Improving a nanobody against a YpoC-like protein from Litchfieldia salsa

The target, a YpoC-like domain-containing protein: MLEQETKFKIPSDFFHPLFFSCDANHLLKIEPDIKETLKSSPFIFDIAFISSHTDVLKPWEEQSTFFPLLMELWNDEKKELNALFKIRDRKKVKARMIKALGYYVQFLNWSNGQAVRELKNWQTSISNLNNKPINAVERLEFIIVKPDQYHSFIQLSQLFEESVKQYYKKLALRKK

The starting nanobody, or binder: EVQLVESGGGLVQAGGSLRLSCVASGIDLSKSWVAWYRQPPGNERDWVATIGSKLTFYADSVKGRFTVSRDNAKNTLYLQMNSLEPEDTATYYCWDPRADIWGQGTLVTVSS

Co-folded model of the target and the binder:
């Protein structure tokens, strides 16, 4: 049973060098504002679901509410990243790219009607998704290995746009 | 009650232009993500474009030819269609996925 201000520890299946280092203390919490929660607590809805919390929103079941928020957050990061690349601030670029990559991984899984179940074996998890950009695993691998490179930012931008197009095309097939 | 009403369809020759309108009531389009869809005769509904507050997305088949815009004062979306081809013949709909409300549609026929 969740209370407001509930804090979540990171399950071991979510440990990943970019997102949740296993040797650092990560603590996530749900904020009253959904957009701020998505911004400050990556994967919190997925982690809550995997941890069997029954009163937590399931974004993969409320895509029309959550996807505009993720796309706005991505747009904000895209603007920041464009500016940071011009001044070549690689440390801030990396931090922002990790944040943006988290938005994309959530978007991709949620658009397939499922939670992000783990980050440890993300390659297999992404490979098994029915709706994804062509070569998604290889393209994401490049970004994860070199998150501070401009080509990684371009690739992430392309992945986002491709997945957004796939989402709206999928919606066209829904009956009235 | 939320309503979306499309208008501006008609018959146009290939290469021509047409501007569709989607007038909303009961929702504020300036805060909505609204999509244009089309259904060619005898075929599945197909996505055309989506506009949010700061972002616009287009299907590859219309990119460069179609433009979505919004007039917030009139609570109206527009779809400017240029360089029309016979394969653009369809009933065009605007749709708000969050409200799950479809308009009645407006027929566009492109003749060769």
């Amino acid at each position: 049973m969740l209370e407001q201000e509930t804090k979540f520890k990171i399950p071991s299946d979510f440990f990943h060098p970019l997102f949740f280092s296993c040797d650092a203390n990560h603590l996530l919490k749900i904020e009253p504002d959904i957009k701020e929660t998505l911004k400050s607590s990556p994967f919190i809805f997925d982690i809550a679901f995997i941890s069997s919390h029954t009163d937590v929103l399931k974004p993969w079941e409320e895509q029309s509410t959550f996807f505009p928020l993720l796309m706005e957050l991505w747009n904000d990061e895209k603007k920041e990243l464009n500016a940071l690349f011009k001044i070549r601030d690689r440390k801030k670029v990396k931090a922002r790219m990790i944040k943006a990559l988290g938005y994309y991984v959530q978007f991709l899984n949620w658009s397939n009607g499922q939670a992000v179940r783990e980050l440890k074996n993300w390659q297999t998890s992404i490979s098994n998704l029915n709706n994804k950009p062509i070569n998604a695993v290889e393209r994401l691998e490049f970004i994860i290995v070199k998150p501070d490179q401009y080509h990684s930012f371009i690739q992430l931008s392309q992945l986002f746009e491709e997945s957004v197009k796939q989402y709206y095309k999928k919606l066209a097939l829904r009956k009235k | 009650e939320v309503q979306l009403v499309e208008s501006g369809g008609g018959l146009v020759q290939a290469g021509g232009s047409l501007r569709l309108s989607c007038v909303a009531s009961g929702i504020d389009l300036s805060k909505s993500w609204v999509a244009w869809y089309r259904q060619p005769p005898g075929n599945e509904r197909d996505w055309v474009a989506t506009i949010g507050s700061k972002l616009t997305f287009y299907a590859d088949s219309v990119k460069g030819r179609f433009t979505v815009s919004r007039d917030n004062a009139k609570n109206t979306l527009y779809l400017q269609m240029n360089s029309l081809e016979p394969e653009d013949t369809a009933t065009y709909y605007c749709w708000d996925p969050r409200a799950d409300i479809w308009g009645q549609g407006t027929l566009v026929t492109v003749s060769s």

The site is mostly helical. Target Pro68, Met71, Val164, Tyr168 and Leu171 offer nonpolar surface to the binder's Trp33 in CDR1, Thr50, Leu55 and Phe57 in CDR2, Trp95 and Pro97 in CDR3, and Tyr37 and Trp47 in the framework. The target also presents charged side chains, including Glu72, Asp76, Lys79, Glu161, Lys165, Arg174 and Lys176. All structures and binding effects described here are predicted, not measured.

1. F57Y ranks about level with the starting design. In CDR2, Phe57 lies against target Met71 and Val164, while tyrosine keeps Val164 and trades Met71 for Glu161. Binder Trp33 gains a hydrogen bond to target Glu72, but with no net benefit the swap is left behind.

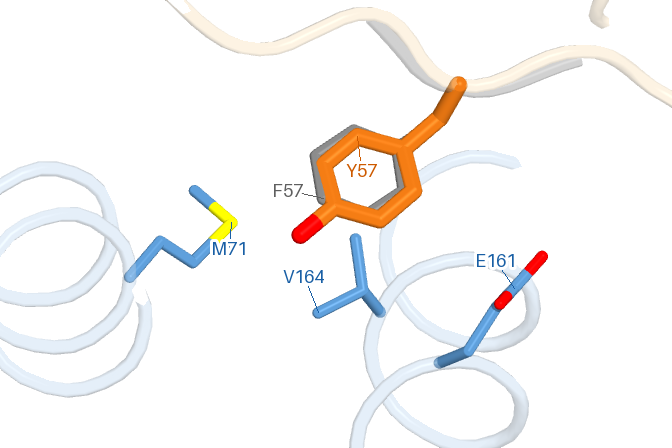
F57Y beside target Met71, Glu161 and Val164, with the old side chain in gray, the new one in orange and target residues in blue. The close-ups each come from a single predicted structure, whose polar contacts are dashed; only those that persist from model to model count as bonds in the text.

2. W33Y+T50P+L55I ranks far lower than the start. The original residues cover target Pro68, Met71, Asn75 and Tyr168, and the variant cannot be placed reliably. A smaller ring at 33 or a backbone-constraining proline at 50 could disturb that fit, but their effects cannot be separated.

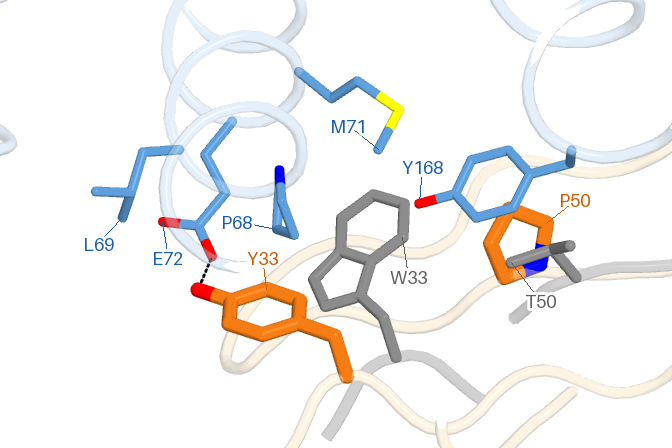
W33Y and T50P with target Pro68, Met71, Glu72 and Tyr168.

3. T50S+R98Q comes out behind the start. Serine still meets target Tyr168, though without threonine's methyl group. In CDR3, Arg98 rests against target Ser64, which glutamine only grazes. Either loss of surface might be responsible.

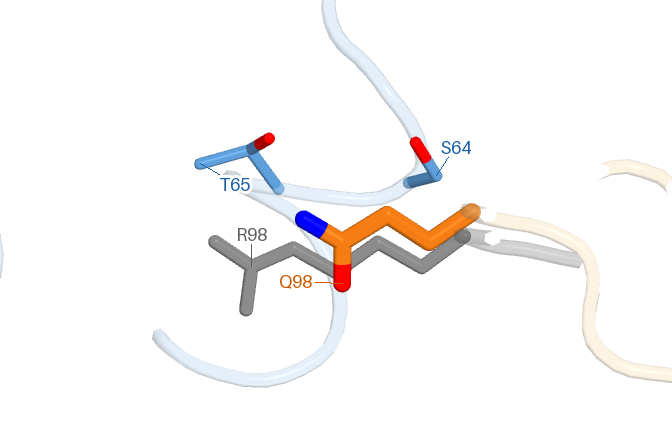
R98Q near target Ser64 and Thr65.

4. R98K leaves the ranking essentially unchanged, and the start remains the best design so far. Lysine keeps the positive charge but scarcely reaches target Ser64 and Thr65, suggesting that arginine's packing there contributes little.

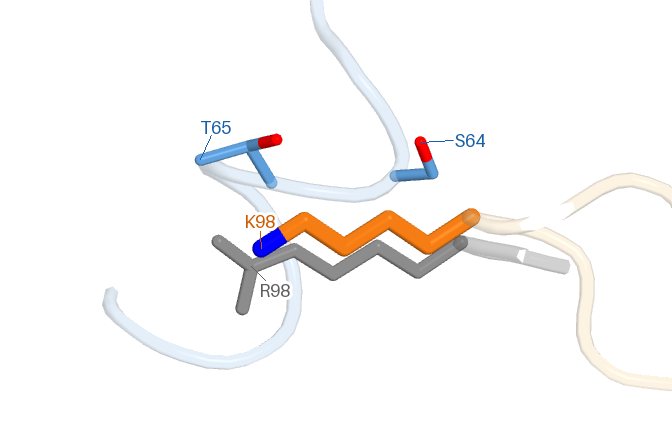
R98K near target Ser64 and Thr65.

5. W33F+T50F+K54T falls far behind in the prediction. No dependable binding arrangement emerges to explain why. Removing Lys54 from beside target Lys79 should ease repulsion, but the variant also shrinks the ring over target Pro68 and Met71 and adds bulk where Thr50 meets target Tyr168.

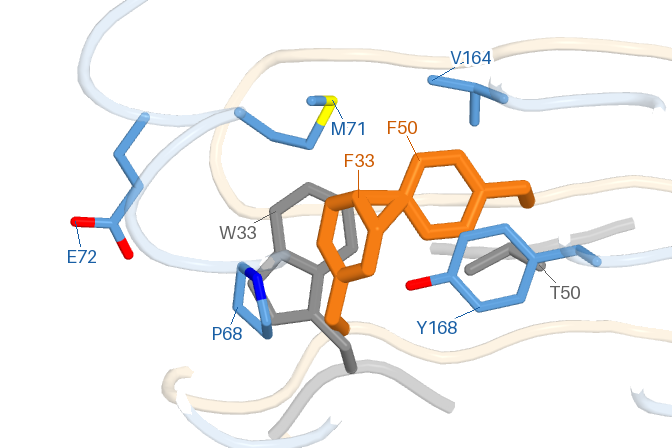
W33F and T50F with target Pro68, Met71, Val164 and Tyr168.

6. T50Q+K54W+L55V ranks far below the start. These CDR2 swaps reshape the side chains facing target Tyr168, Lys79, Met71 and Asn75. The modelled complex is too uncertain to show which one does the damage.

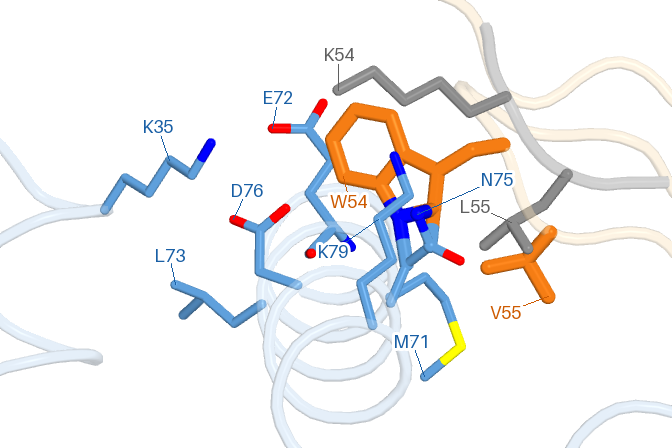
K54W and L55V with target Met71, Asn75, Asp76 and Lys79.

7. K54I+R98L comes out far behind the start. Hydrophobic side chains replace charged ones near target Lys79 and Ser64. They may suit these polar surroundings poorly, although there is no trustworthy pose to confirm it.

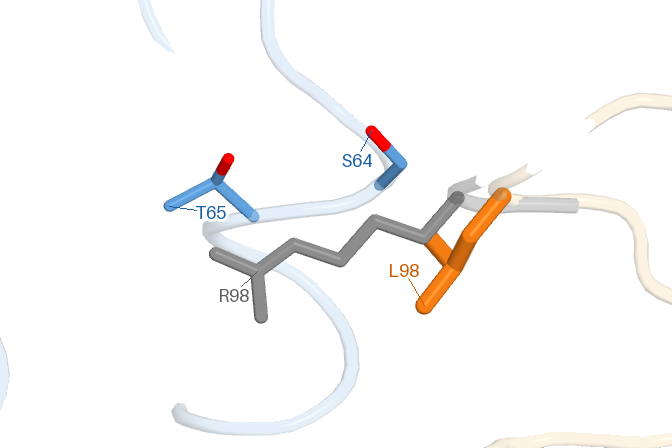
R98L near target Ser64 and Thr65.

8. K54D+F57Y ranks far higher and becomes the best design so far. Where Lys54 puts a like charge beside target Lys79, Asp54 forms a salt bridge with it and a hydrogen bond to target Asn75. Tyr57 again lies against target Glu161 and Val164. Binder Ala35 gains contact with target Tyr168, while binder Leu55 and Lys63 lose target Met71 and Glu161, respectively. Since F57Y alone is neutral, turning repulsion into attraction at 54 is the likely source of the gain.

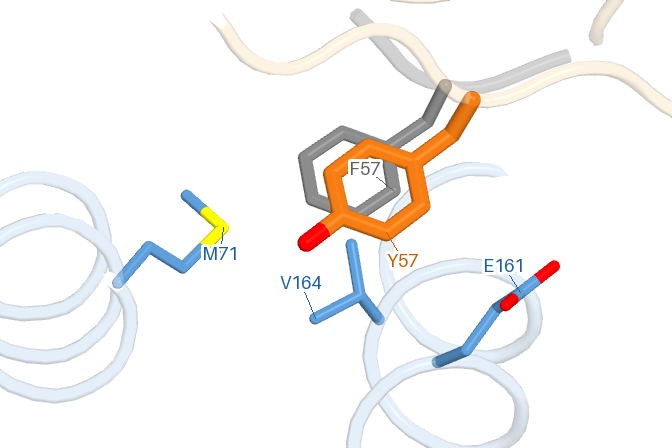
F57Y with target Met71, Glu161 and Val164.

9. T50V+D54N+D100L ranks lower than the best design so far. Asn54 keeps the hydrogen bond to target Asn75 but, being neutral, loses the salt bridge to target Lys79. Val50 still meets target Tyr168, and CDR3 position 100 only brushes target Lys176 either way. The missing charge is a plausible cause, though binder Tyr37 also loses a hydrogen bond to the target backbone.

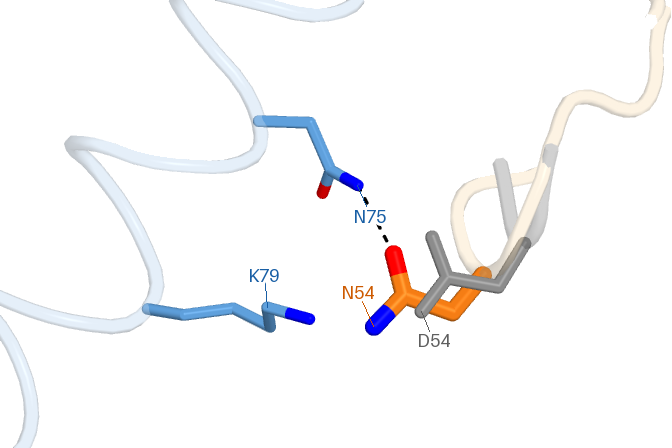
D54N beside target Asn75 and Lys79.

10. L55V makes no appreciable difference and is not kept. The shorter valine nearly loses leucine's contact with target Asn75, so nonpolar packing against this polar residue seems to be worth little.

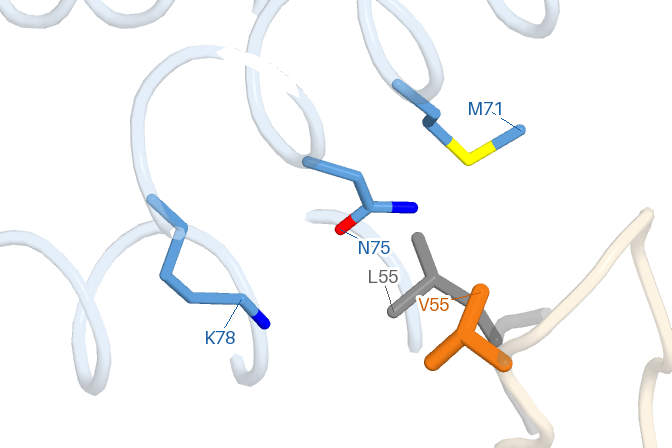
L55V with target Met71, Asn75 and Lys78.

11. With D54K+Y57H+A99F, the design ranks far lower. The swaps restore a positive charge facing target Lys79, shrink the ring beside target Val164 and enlarge a CDR3 residue that has no steady partner. Renewed repulsion fits the earlier variants, but the prediction settles on no reliable complex.

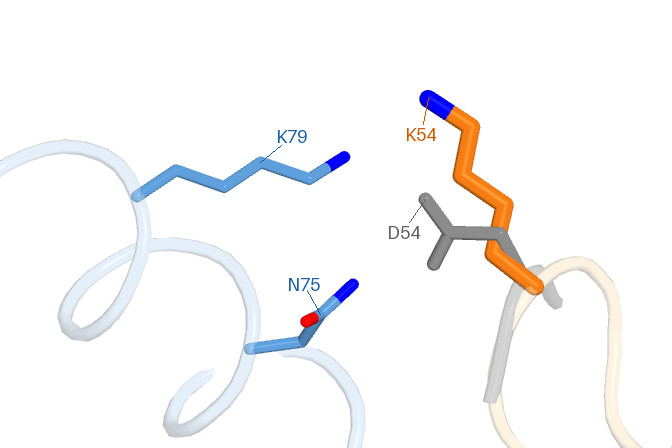
D54K beside target Asn75 and Lys79, with the variant laid onto the earlier design's pose.

12. W95D comes out ahead and is carried forward. In CDR3, Trp95 lies against target Leu171, whereas aspartate forms salt bridges with Arg174 and Lys176 in the target's terminal loop. Binder Arg45 and Asp96 gain hydrogen bonds to the target, while Tyr37 loses one. Pairing with this positive patch appears to be worth more than the large ring's packing.

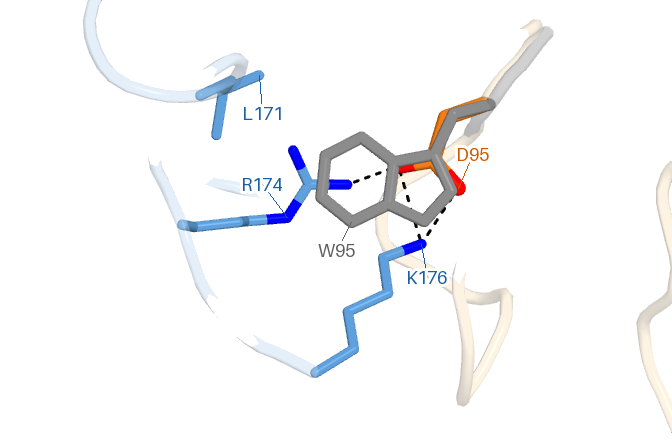
W95D with target Leu171, Arg174 and Lys176.

13. D54T+D95W drops far behind the best design so far. Thr54 still hydrogen-bonds to target Asn75, and Trp95 regains target Leu171, but the salt bridges to target Lys79, Arg174 and Lys176 disappear. Neutral contacts apparently cannot replace them, though each swap's share is unknown.

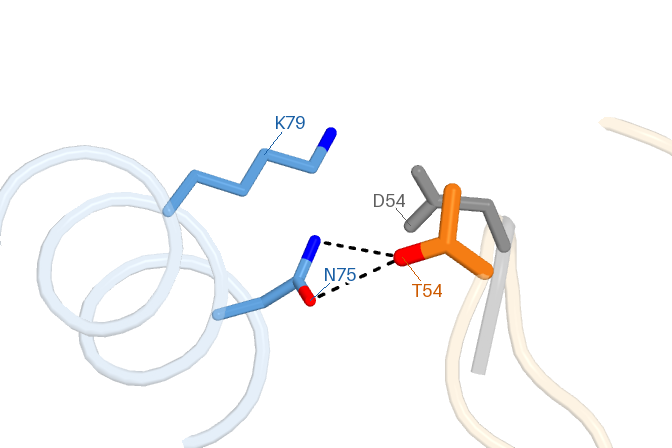
D54T beside target Asn75 and Lys79.

14. R98K ranks on a par with the best design so far and is not adopted. Neither arginine nor lysine holds a steady contact with the target here, which fits the lack of effect.

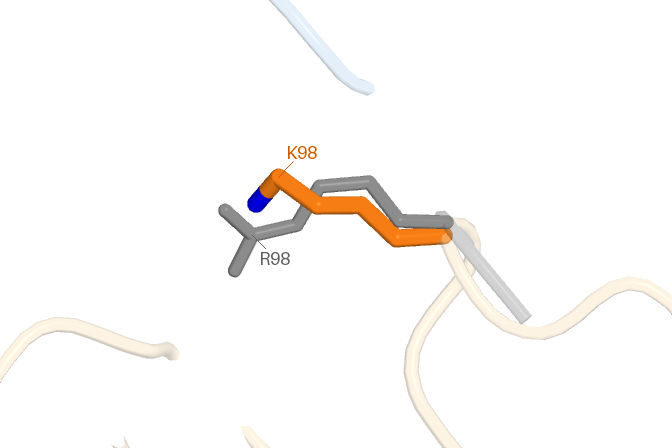
R98K, with no target residue close enough to be drawn.

15. S53R comes out about even, so serine stays. In CDR2, Ser53 hydrogen-bonds to target Glu72, while arginine forms salt bridges with target Glu72 and Asp76. It also approaches the positive target Lys79, and binder Asp96 loses its backbone hydrogen bond to target Lys176. These gains and costs may cancel.

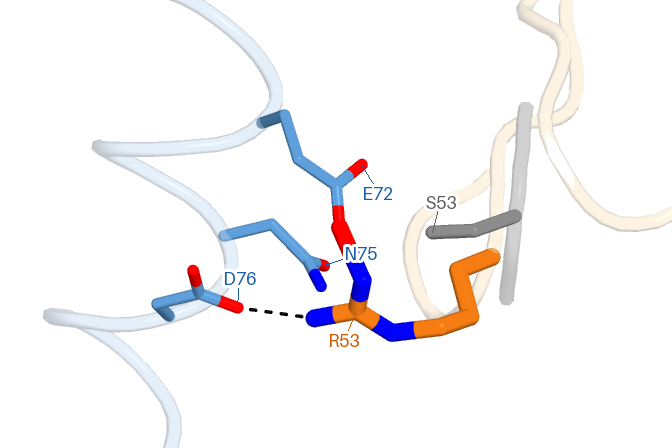
S53R with target Glu72, Asn75 and Asp76.

16. S53R+L55E+R98K ranks higher, and all three swaps are kept. Arg53 hydrogen-bonds to the backbone of target Glu72 and forms a salt bridge with target Asp76, though it nears target Lys35. Glu55 touches target Asn75 as leucine does and adds a hydrogen bond. Lys98 has no steady partner, and binder Lys63 regains its salt bridge with target Glu161. Since S53R and R98K are each neutral alone, the gain probably comes from Glu55 or from the combination.

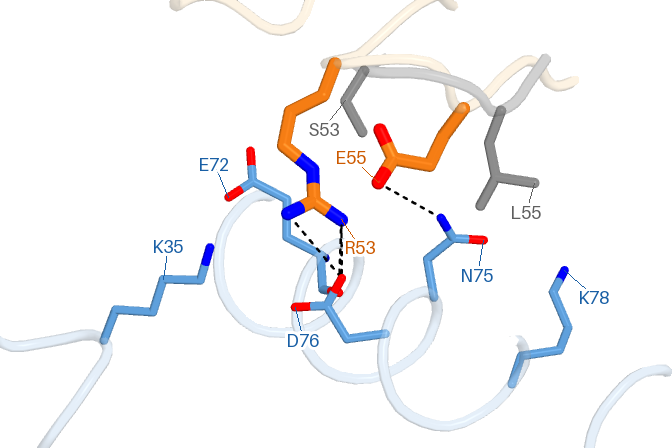
S53R and L55E with target Lys35, Glu72, Asn75 and Asp76.

17. W33V+R53Y+P97G ranks far lower than the best design so far. Val33 keeps target Pro68 but loses tryptophan's contacts with target Met71 and Glu72. Tyr53 gives up the salt bridge to target Asp76, and Gly97 hardly reaches target Ser64. Binder Asp95 also loses its salt bridge with target Lys176. With losses this widespread, no single swap can be blamed.

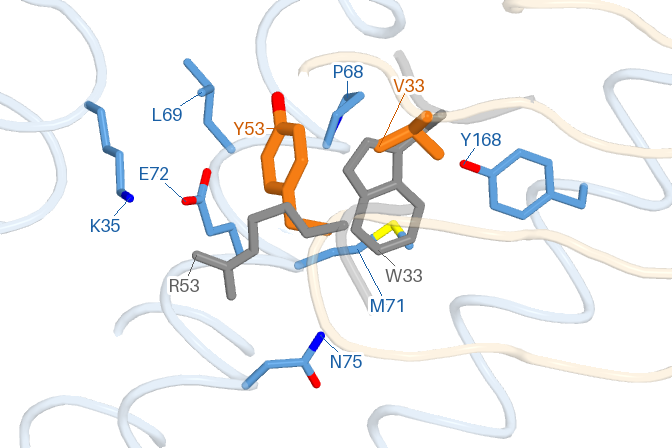
W33V and R53Y with target Pro68, Met71, Glu72 and Asn75.

18. R53F comes out behind in the prediction. Phenylalanine still rests against target Glu72 but can neither hydrogen-bond to its backbone nor pair with target Asp76. This acidic patch seems to prefer a polar partner, which both serine and arginine provide.

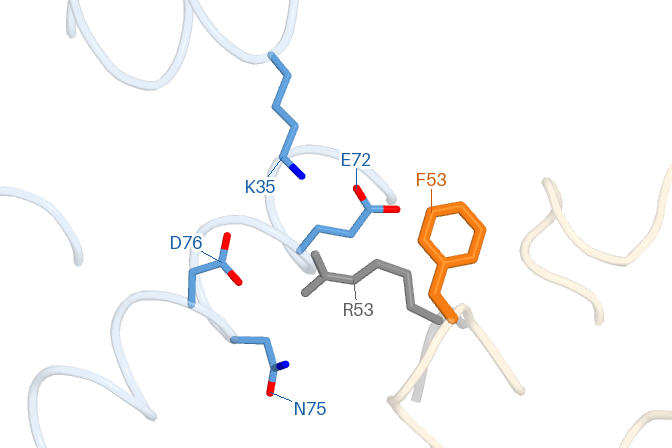
R53F with target Lys35, Glu72, Asn75 and Asp76.

The best design overall is variant 16, which carries S53R+K54D+L55E+F57Y+W95D+R98K. It ranks far higher than the start, and its interface is predicted with confidence.

Its sequence: EVQLVESGGGLVQAGGSLRLSCVASGIDLSKSWVAWYRQPPGNERDWVATIGRDETYYADSVKGRFTVSRDNAKNTLYLQMNSLEPEDTATYYCDDPKADIWGQGTLVTVSS

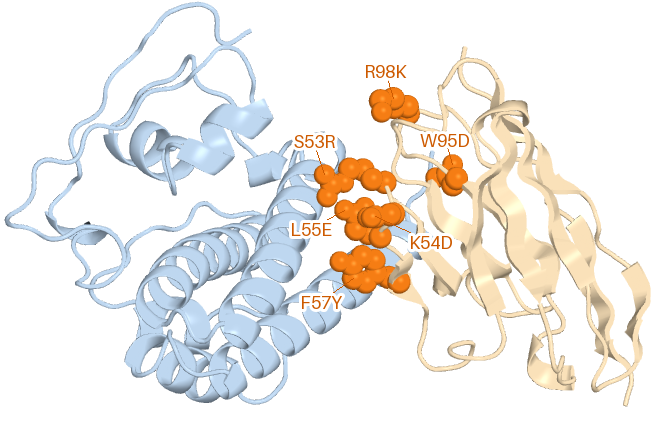
The whole final complex, with the target in pale blue, the binder in pale orange and side chains that differ from the start as orange spheres.

Against this target, the predictions favor matched charges around a preserved nonpolar core. The best-supported choices are aspartate at binder position 54, facing target Lys79, and aspartate at 95, facing the target's positive terminal loop. Position 53 suits a hydrogen-bond donor near target Glu72 and Asp76, and glutamate at 55 appears useful against target Asn75, at least alongside binder Arg53. Position 57 accepts phenylalanine or tyrosine, and 98 accepts arginine or lysine.

In the modelled core, binder Trp33 covers target Pro68, Met71 and Glu72, while binder Tyr37, Trp47 and Thr50 hold the helix around target Tyr168. Every variant that replaces Trp33 or Thr50 ranks lower, though always with other swaps, so keeping them is prudent rather than proven necessary. The predictions likewise argue against a positive or neutral residue at 54, a return to tryptophan at 95, and an aromatic ring in place of the polar contacts at 53.